# A minibinder against a sigma-70 factor

An exposed tyrosine, next to a tryptophan, marked this site on a DNA-directed RNA polymerase sigma-70 factor from Actinomycetota. An 84-residue helical minibinder lay against it. All structures and binding changes here were computed, and none was measured at the bench.

Target sequence: MPDEDFQSFVEQRYTALLRTAYLLCGSHDRAEDVLQNALAAALPKWRRMDHPDAYVRRVMVNQLANDWRRPIREIVTAVLPDRASRDTAFEERDELWTALRKLPVRMRAVLVLRYWEDRSEQETAEILGVSAGTVKSTASRGLARLRELVEPRQSSALSTVNGGN

Starting binder: PSEVLRELKRRFEEAARENPDVEVEEMYDRLSEIAEEVMDEFEEEYGDLLSEEEIEAVRVRAEFQKFVAILEYAVELERRRRRR

A model of the two together, with the target as the first chain:
């Protein structure tokens, strides 16, 4: 979508992208860093970019999979909405939330894109640069892995967490 | 506002209980329909009383509740099918 300028894109989509980033990385500070890095990567390519929403998401996932950080907030801050809500830490404290954060980043990304952003297997595949079949199998394995992580791992033999849910 | 979120949670739990063996994609569609109905009624009833920011905050919380409900359903479905 080259018809929309970069500033308008950021203003209109920053909050939604930040929420996705938060679900991907589980930390508000990291989510802002990851998103700002992805936006900075998009800026020099903006005029040639066909699918900026997909591109920004792909960059965020790749950065998290590579586990790198850069101090890039100064560059993008000039275009950020001043009043954008940055408080997305409304997660519930339950084991499922904790388990989600233990998944490999690409597996977590599939679940977030499919079930948080309501994207089809095909759309998710296009965003992540994999086949739709890979999206389907990765989602299945992600759900199975969540089940394993939520069940007390042989911890019934230890029984030391009887204080709560 | 918090009443609508409690209503959503109750209806999500009910849908999962009443349809314990549908595929995850079908449950997602069912929960999305529920969320759309409840949020549409909420916005129609409160659209003139709340700021856009307040309505958006509720919408975000509703989407998060749906996300959690879908994940819980998927995990439970897999547990049930393997333990049978």
């Amino acid at each position: 979508m080259p018809d929309e300028d970069f500033q308008s894109f950021v203003e209109q989509r920053y909050t939604a992208l930040l929420r996705t980033a938060y679900l991907l990385c589980g930390s508000h500070d990291r989510a802002e860093d990851v998103l700002q890095n992805a936006l900075a990567a998009a800026l020099p390519k903006w005029r040639r970019m066909d699918h900026p929403d997909a591109y920004v998401r792909r960059v965020m996932v790749n950065q998290l999979a590579n586990d790198w950080r850069r101090p890039i907030r100064e560059i993008v801050t000039a275009v950020l909405p001043d009043r954008a809500s940055r408080d997305t830490a409304f997660e519930e404290r339950d084991e499922l939330w904790t388990a989600l954060r233990k998944l490999p980043v690409r597996m977590r990304a599939v679940l977030v894109l499919r079930y948080w952003e309501d994207r089809s297997e095909q759309e998710t595949a296009e965003i992540l640069g994999v086949s739709a079949g890979t999206v389907k199998s990765t989602a299945s394995r992600g759900l199975a892995r969540l089940r394993e992580l939520v069940e007390p791992r042989q911890s019934s033999a230890l029984s030391t967490v009887n204080g709560g849910n | 506002p918090s009443e609508v979120l409690r209503e959503l949670k109750r209806r999500f739990e009910e849908a999962a209980r009443e349809n314990p063996d549908v595929e995850v994609e079908e449950m997602y569609d069912r929960l999305s329909e529920i969320a759309e109905e409840v949020m549409d009624e909420f916005e129609e009833e409160y659209g003139d009383l709340l700021s856009e920011e307040e309505i958006e905050a509720v919408r975000v919380r509703a989407e998060f509740q749906k996300f959690v409900a879908i994940l819980e359903y998927a995990v439970e479905l897999e547990r049930r099918r393997r333990r049978r």

Each mutant carried two binder mutations and was compared with the template, the best design up to that point.

## The aromatic patch and its charged rim

The mutant with Glu25 to Leu and Phe64 to Trp was worth a look, because it impaired predicted binding. Glu25 had sat near the target's like-charged Glu121, while Phe64 had rested on target Phe90, Glu91, Trp97 and Trp116. The larger ring may have been hard to accommodate, but no reliable pose emerged to show it. The starting design remained the template.

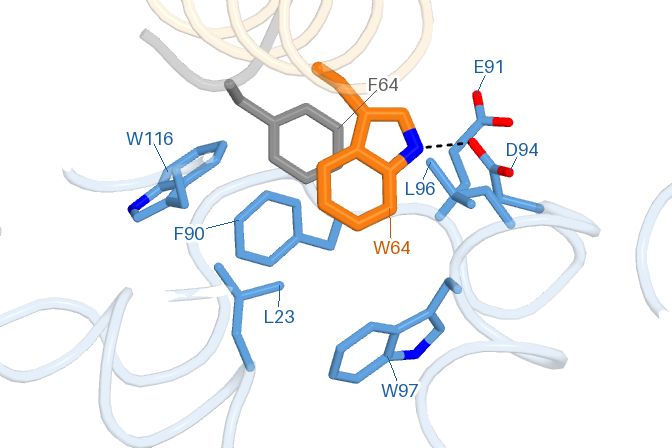
Phe64 to Trp near target Phe90, Trp97 and Trp116, with the old side chain gray, the new one orange and target residues blue. These views use one predicted model apiece and draw its polar contacts as dashes; the discussion ignores those that don't recur across predictions.

Val24 to Ser with Phe67 to Ile was a predicted regression from the template and was dropped. Val24 had touched the target's Tyr115, and Phe67 had nestled among target Leu23, Leu100, Val112, Tyr115 and Trp116. The mutant could not be placed with confidence. Both mutations removed nonpolar surface, which plausibly left this patch poorly covered.

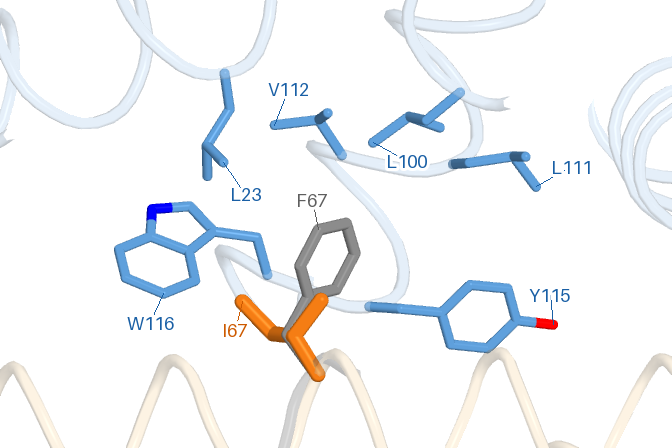
Phe67 to Ile, overlaid on the earlier pose, among target Leu23, Leu100, Val112, Tyr115 and Trp116.

Set against the template, Val60 to Ile with Glu78 to Arg proved inferior in modelled binding and was not kept. Val60 had leaned on the target's Arg19, and Glu78 had formed a salt bridge with target Arg147. Reversing that charge could have introduced repulsion, although the new pose was too uncertain to tell.

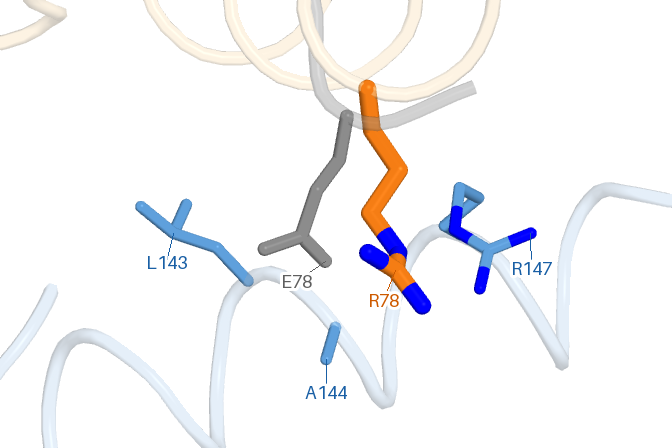
Glu78 to Arg, overlaid on the earlier pose, near target Leu143, Ala144 and Arg147.

According to the model, Glu56 to Asp with Glu63 to Gln likely enhanced binding. The shorter Asp56 only grazed the target's Arg19, giving up a salt bridge. Gln63 stayed against target Trp116 and added a hydrogen bond to its backbone. An amide can donate such a bond where a charged carboxylate cannot, which may explain the gain. Binder Glu25 also acquired a hydrogen bond to target Tyr115. This mutant became the template.

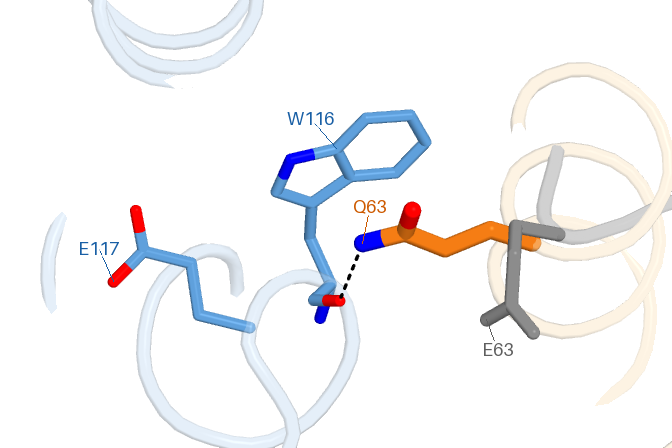
Glu63 to Gln beside target Trp116 and Glu117.

## Around Tyr115 and the target's Arg147 helix

For Glu25 to Ser with Leu71 to Ile, the computed verdict was a greatly impaired binder, and both were discarded. In the template, Glu25 had paired with the target's Arg114 and hydrogen-bonded to Tyr115, whereas Ser25 made no lasting contact. Ile71 kept target Leu96 but traded Leu146 for Tyr115, and the pose moved. Either the lost charge or the altered branching could have been responsible.

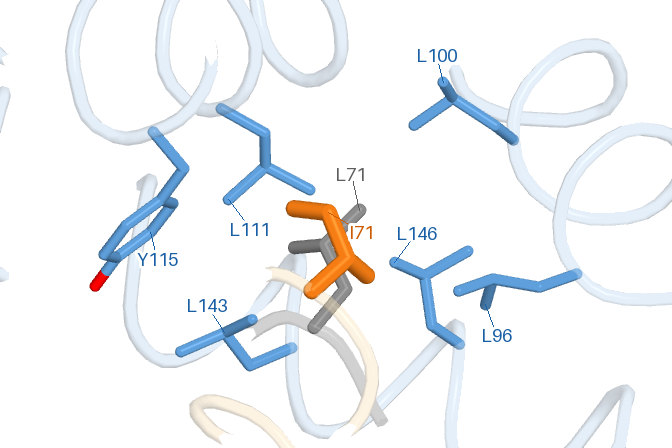
Leu71 to Ile among target Leu96, Tyr115 and Leu146.

With Ile70 to Gln and Glu78 to Leu, predicted affinity went down sharply, so the template stood. Gln70 still met the target's Tyr115, but offered a polar group to the ring. Glu78 had lain against target Arg147, while Leu78 merely brushed Ser140. The binder shifted, and its Glu25 lost the hydrogen bond to Tyr115.

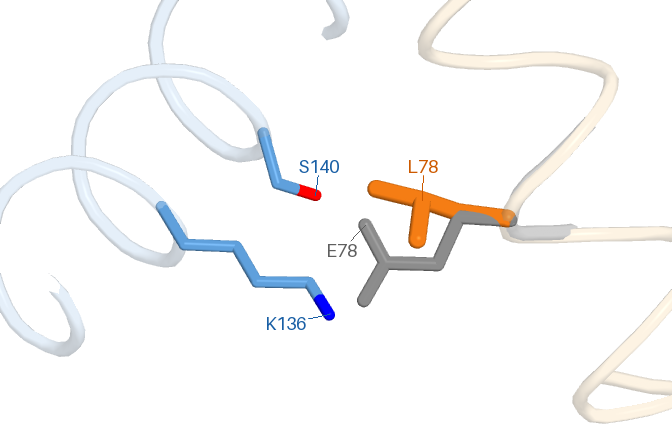
Glu78 to Leu near target Lys136 and Ser140, with the old binder overlaid on the new pose.

Tyr28 to His with Val75 to Ile merited a look, because it improved predicted binding. His28 preserved the tyrosine's contacts with target Tyr115 and Asp118, including the hydrogen bond to Asp118. Ile75 covered target Leu146 and Arg147 as valine had, perhaps more fully with its extra carbon. A salt bridge also appeared between binder Lys66 and Asp118. Both mutations entered the template.

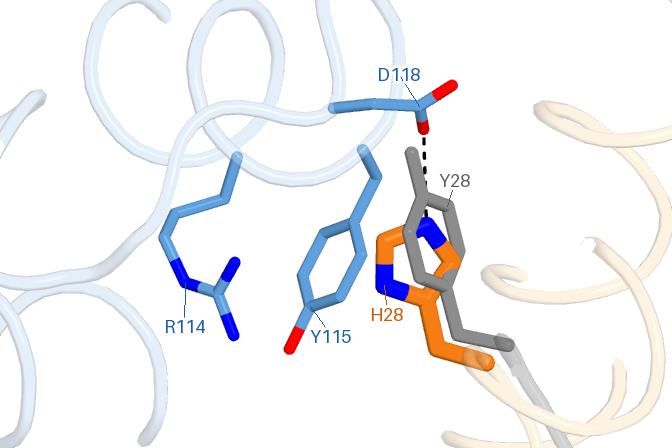
Tyr28 to His beside target Arg114, Tyr115 and Asp118.

Phe64 to Met with Glu72 to Trp was a computed improvement on the template and replaced it. The flexible Met64 retained target Phe90 and Trp116 and also reached Trp97. Glu72 had scarcely met the target's Leu96, but Trp72 settled onto both Leu96 and Val150. A broad ring probably suited that greasy surface better than an acid did. Binder Arg79 also came to rest on target Arg147.

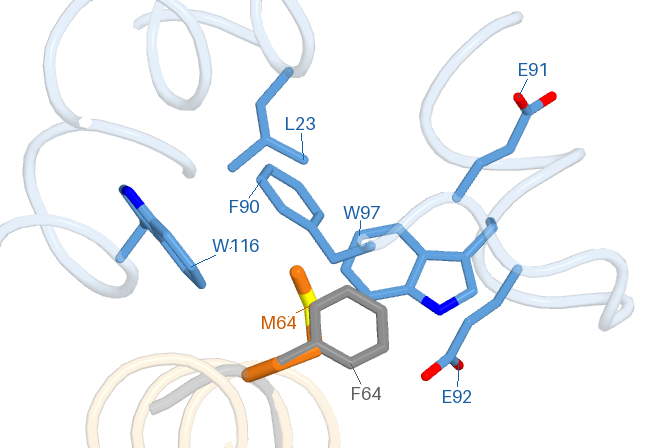
Phe64 to Met near target Phe90, Trp97 and Trp116.

When Asp56 to Phe with Glu78 to Arg was set against the template, its predicted binding was far inferior, and it was rejected. Asp56, which in this template formed a salt bridge with the target's Arg19, gave way to a ring that only lay against it. Arg78 left target Arg147 for Ala144 and a hydrogen bond to Ser140. The new contacts apparently did not make up for removing acids beside two target arginines.

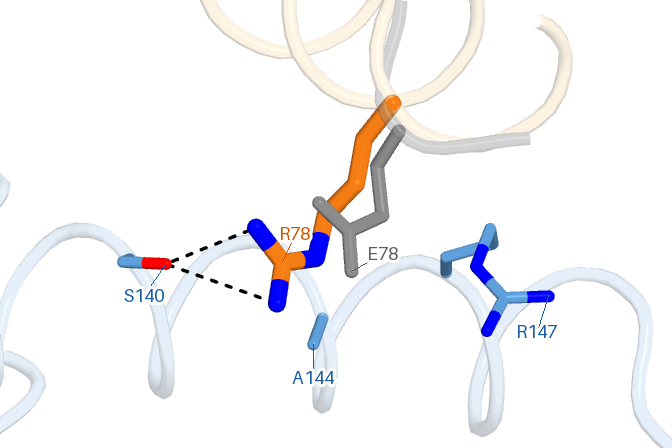
Glu78 to Arg near target Ser140, Ala144 and Arg147.

## The binder's second helix and its neighbours

The model indicated that Val24 to Tyr with Glu25 to Leu likely diminished binding greatly, and neither was retained. Tyr24 still touched the target's Tyr115, but Leu25 lost the salt bridge to Arg114 and found no stable partner. Binder His28 came off Tyr115, Gln63 lost its bond to the target backbone, and Lys66 parted from target Asp118. New nonpolar contacts elsewhere seemingly could not compensate.

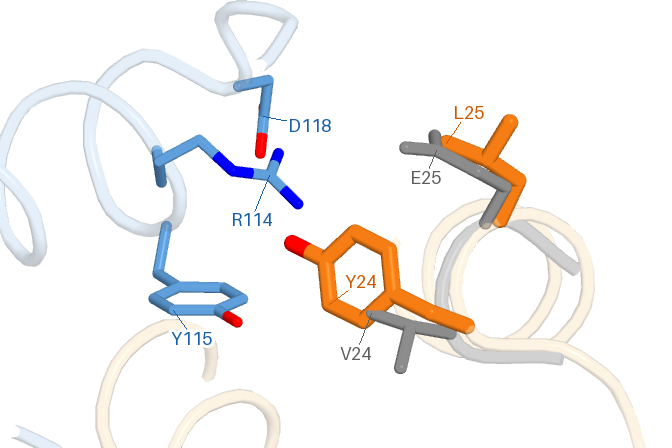
Val24 to Tyr and Glu25 to Leu near target Arg114, Tyr115 and Asp118, with the old binder overlaid on the new pose.

For Glu25 to Asp with Ala74 to Gly, the predicted verdict was an improved binder, which became the template. Asp25 kept the salt bridge to the target's Arg114 and restored a hydrogen bond to Tyr115, despite remaining near Glu121. Gly74 made only glancing contact with target Leu143, where alanine had rested, and binder Glu78 gained contact with target Ala144. The shorter acid may have fitted better, or glycine may have let the helices settle together.

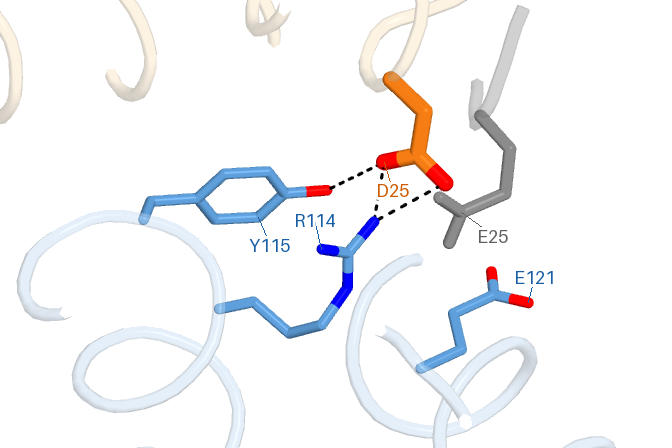
Glu25 to Asp beside target Arg114, Tyr115 and Glu121.

With Ala57 to Phe and Arg61 to Gln, predicted affinity stayed about the same, as did the template. Arg61 had touched the target's Phe90 in the starting design, but by now neither position held a consistent contact, before or after mutation. Added bulk and lost charge presumably mattered little there.

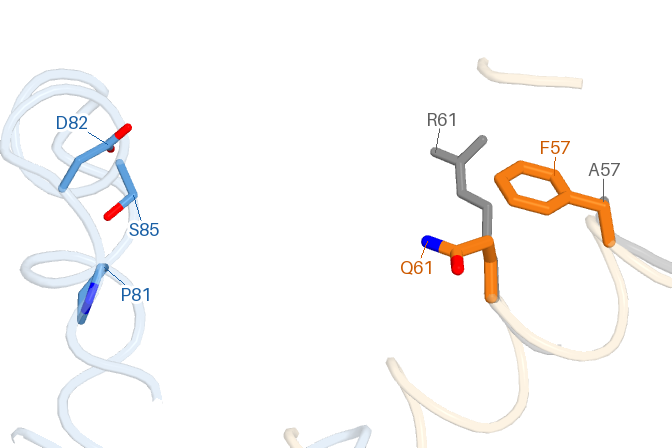
Ala57 to Phe and Arg61 to Gln near target Pro81, Asp82 and Ser85.

His28 to Glu with Val68 to Ile deserved a look, because it severely impaired modelled binding. Glu28 stayed against the target's Tyr115, but replaced the hydrogen bond to Asp118 with a nearby like charge. Since tyrosine and histidine had both donated that bond, repulsion was a reasonable suspect. Ile68 also only skimmed target Asp94 and Leu96, whereas valine had sat on Leu96. The mutant was set aside.

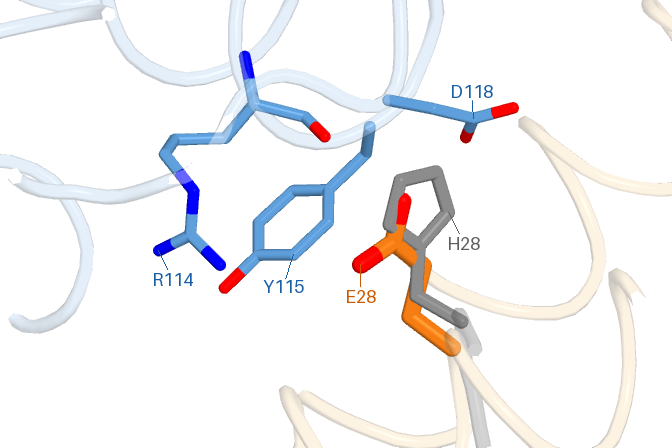
His28 to Glu beside target Arg114, Tyr115 and Asp118.

## Along the binder's third helix

Arg61 to Asn with Glu76 to Asp brought essentially no predicted change from the template, which was retained. Arg61 had lacked a regular partner, and Asn61 came only into fleeting contact with the target's Ser85 and Thr88. Neither acid at position 76 engaged the target, so both positions appeared peripheral.

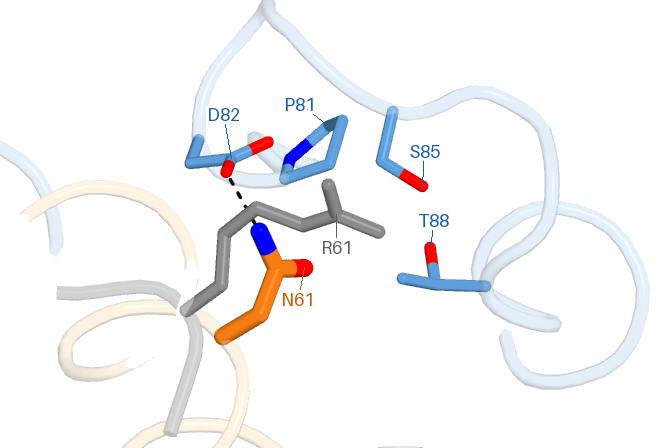
Arg61 to Asn near target Ser85 and Thr88.

Compared with the template, Val24 to Leu with Met64 to Val was indistinguishable in computed binding and was not adopted. Leu24 kept the target's Tyr115 but lost Leu143. Val64 held target Trp97 and Trp116, as methionine had, and added Ala89 and Phe90. Both positions seemed to tolerate modest aliphatic side chains, although a gain and a loss could have cancelled.

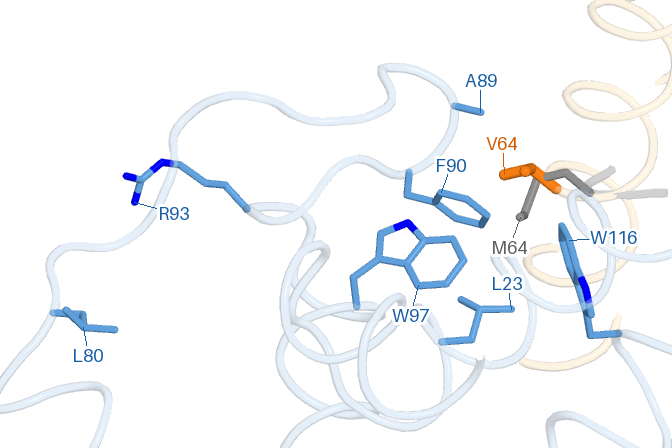
Met64 to Val among target Ala89, Phe90, Trp97 and Trp116.

By the model's account, Gly74 to Leu with Glu76 to Gln likely diminished binding by a wide margin. Position 76 remained out of contact. Leu74 pressed on the target's Tyr115 and Leu143, where glycine had hardly reached Leu143. Meanwhile, binder Val24 lost Leu143 and Asp25 lost its hydrogen bond to Tyr115, suggesting that leucine crowded a tight junction. The template was unchanged.

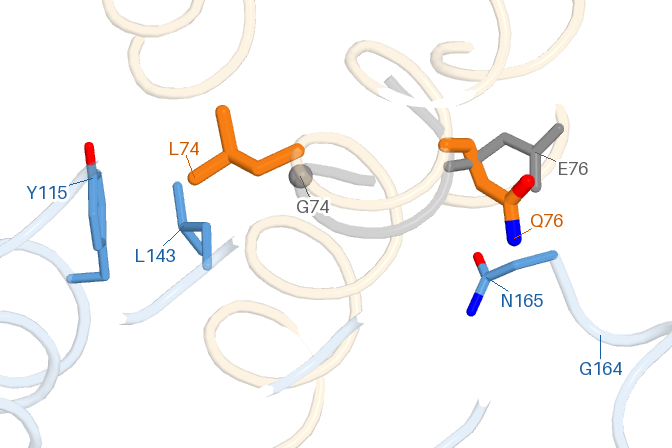
Gly74 to Leu and Glu76 to Gln, with target Tyr115 and Leu143.

## The whole interface

The best design was the template completed by Glu25 to Asp and Ala74 to Gly. It also carried His28, Asp56, Gln63, Met64, Trp72 and Ile75. Its predicted binding was far better than that of the starting design, and its interface was modelled with confidence.

Final binder: PSEVLRELKRRFEEAARENPDVEVDEMHDRLSEIAEEVMDEFEEEYGDLLSEEEIDAVRVRAQMQKFVAILWYGIELERRRRRR

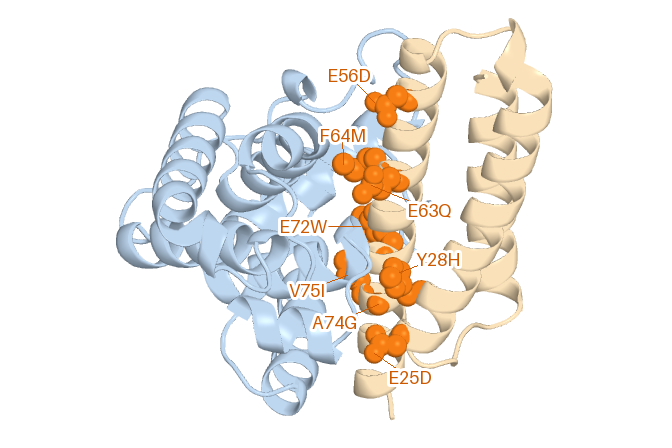
The final complex, with the target pale blue, the binder pale orange and side chains that differ from the start as orange spheres.

Because mutations came in pairs, each preference below was an inference. The predictions favored a nonpolar core, with binder Phe67 among the target's Trp97, Leu100, Val112, Tyr115 and Trp116, and binder Val24 and Ile70 on Tyr115. Binder Val68, Leu71, Trp72 and Ile75 extended this cover across target Leu96, Leu146 and Val150. Methionine or valine suited binder position 64, while position 74 did best with a very small residue.

At the rim, they favored acids at binder positions 25 and 56, facing target Arg114 and Arg19, and hydrogen-bond donors at 28 and 63, facing target Asp118 and the Trp116 backbone. Binder Lys66 paired with Asp118. Every mutant that replaced binder Glu78 fared worse, although its salt bridge to target Arg147 did not persist. Binder positions 57, 61 and 76 seemed to matter little.

The predictions argued against removing the acids at binder positions 25, 56 and 78, placing an acid opposite target Asp118, thinning the nonpolar cover around target Tyr115, or adding bulk at binder position 74.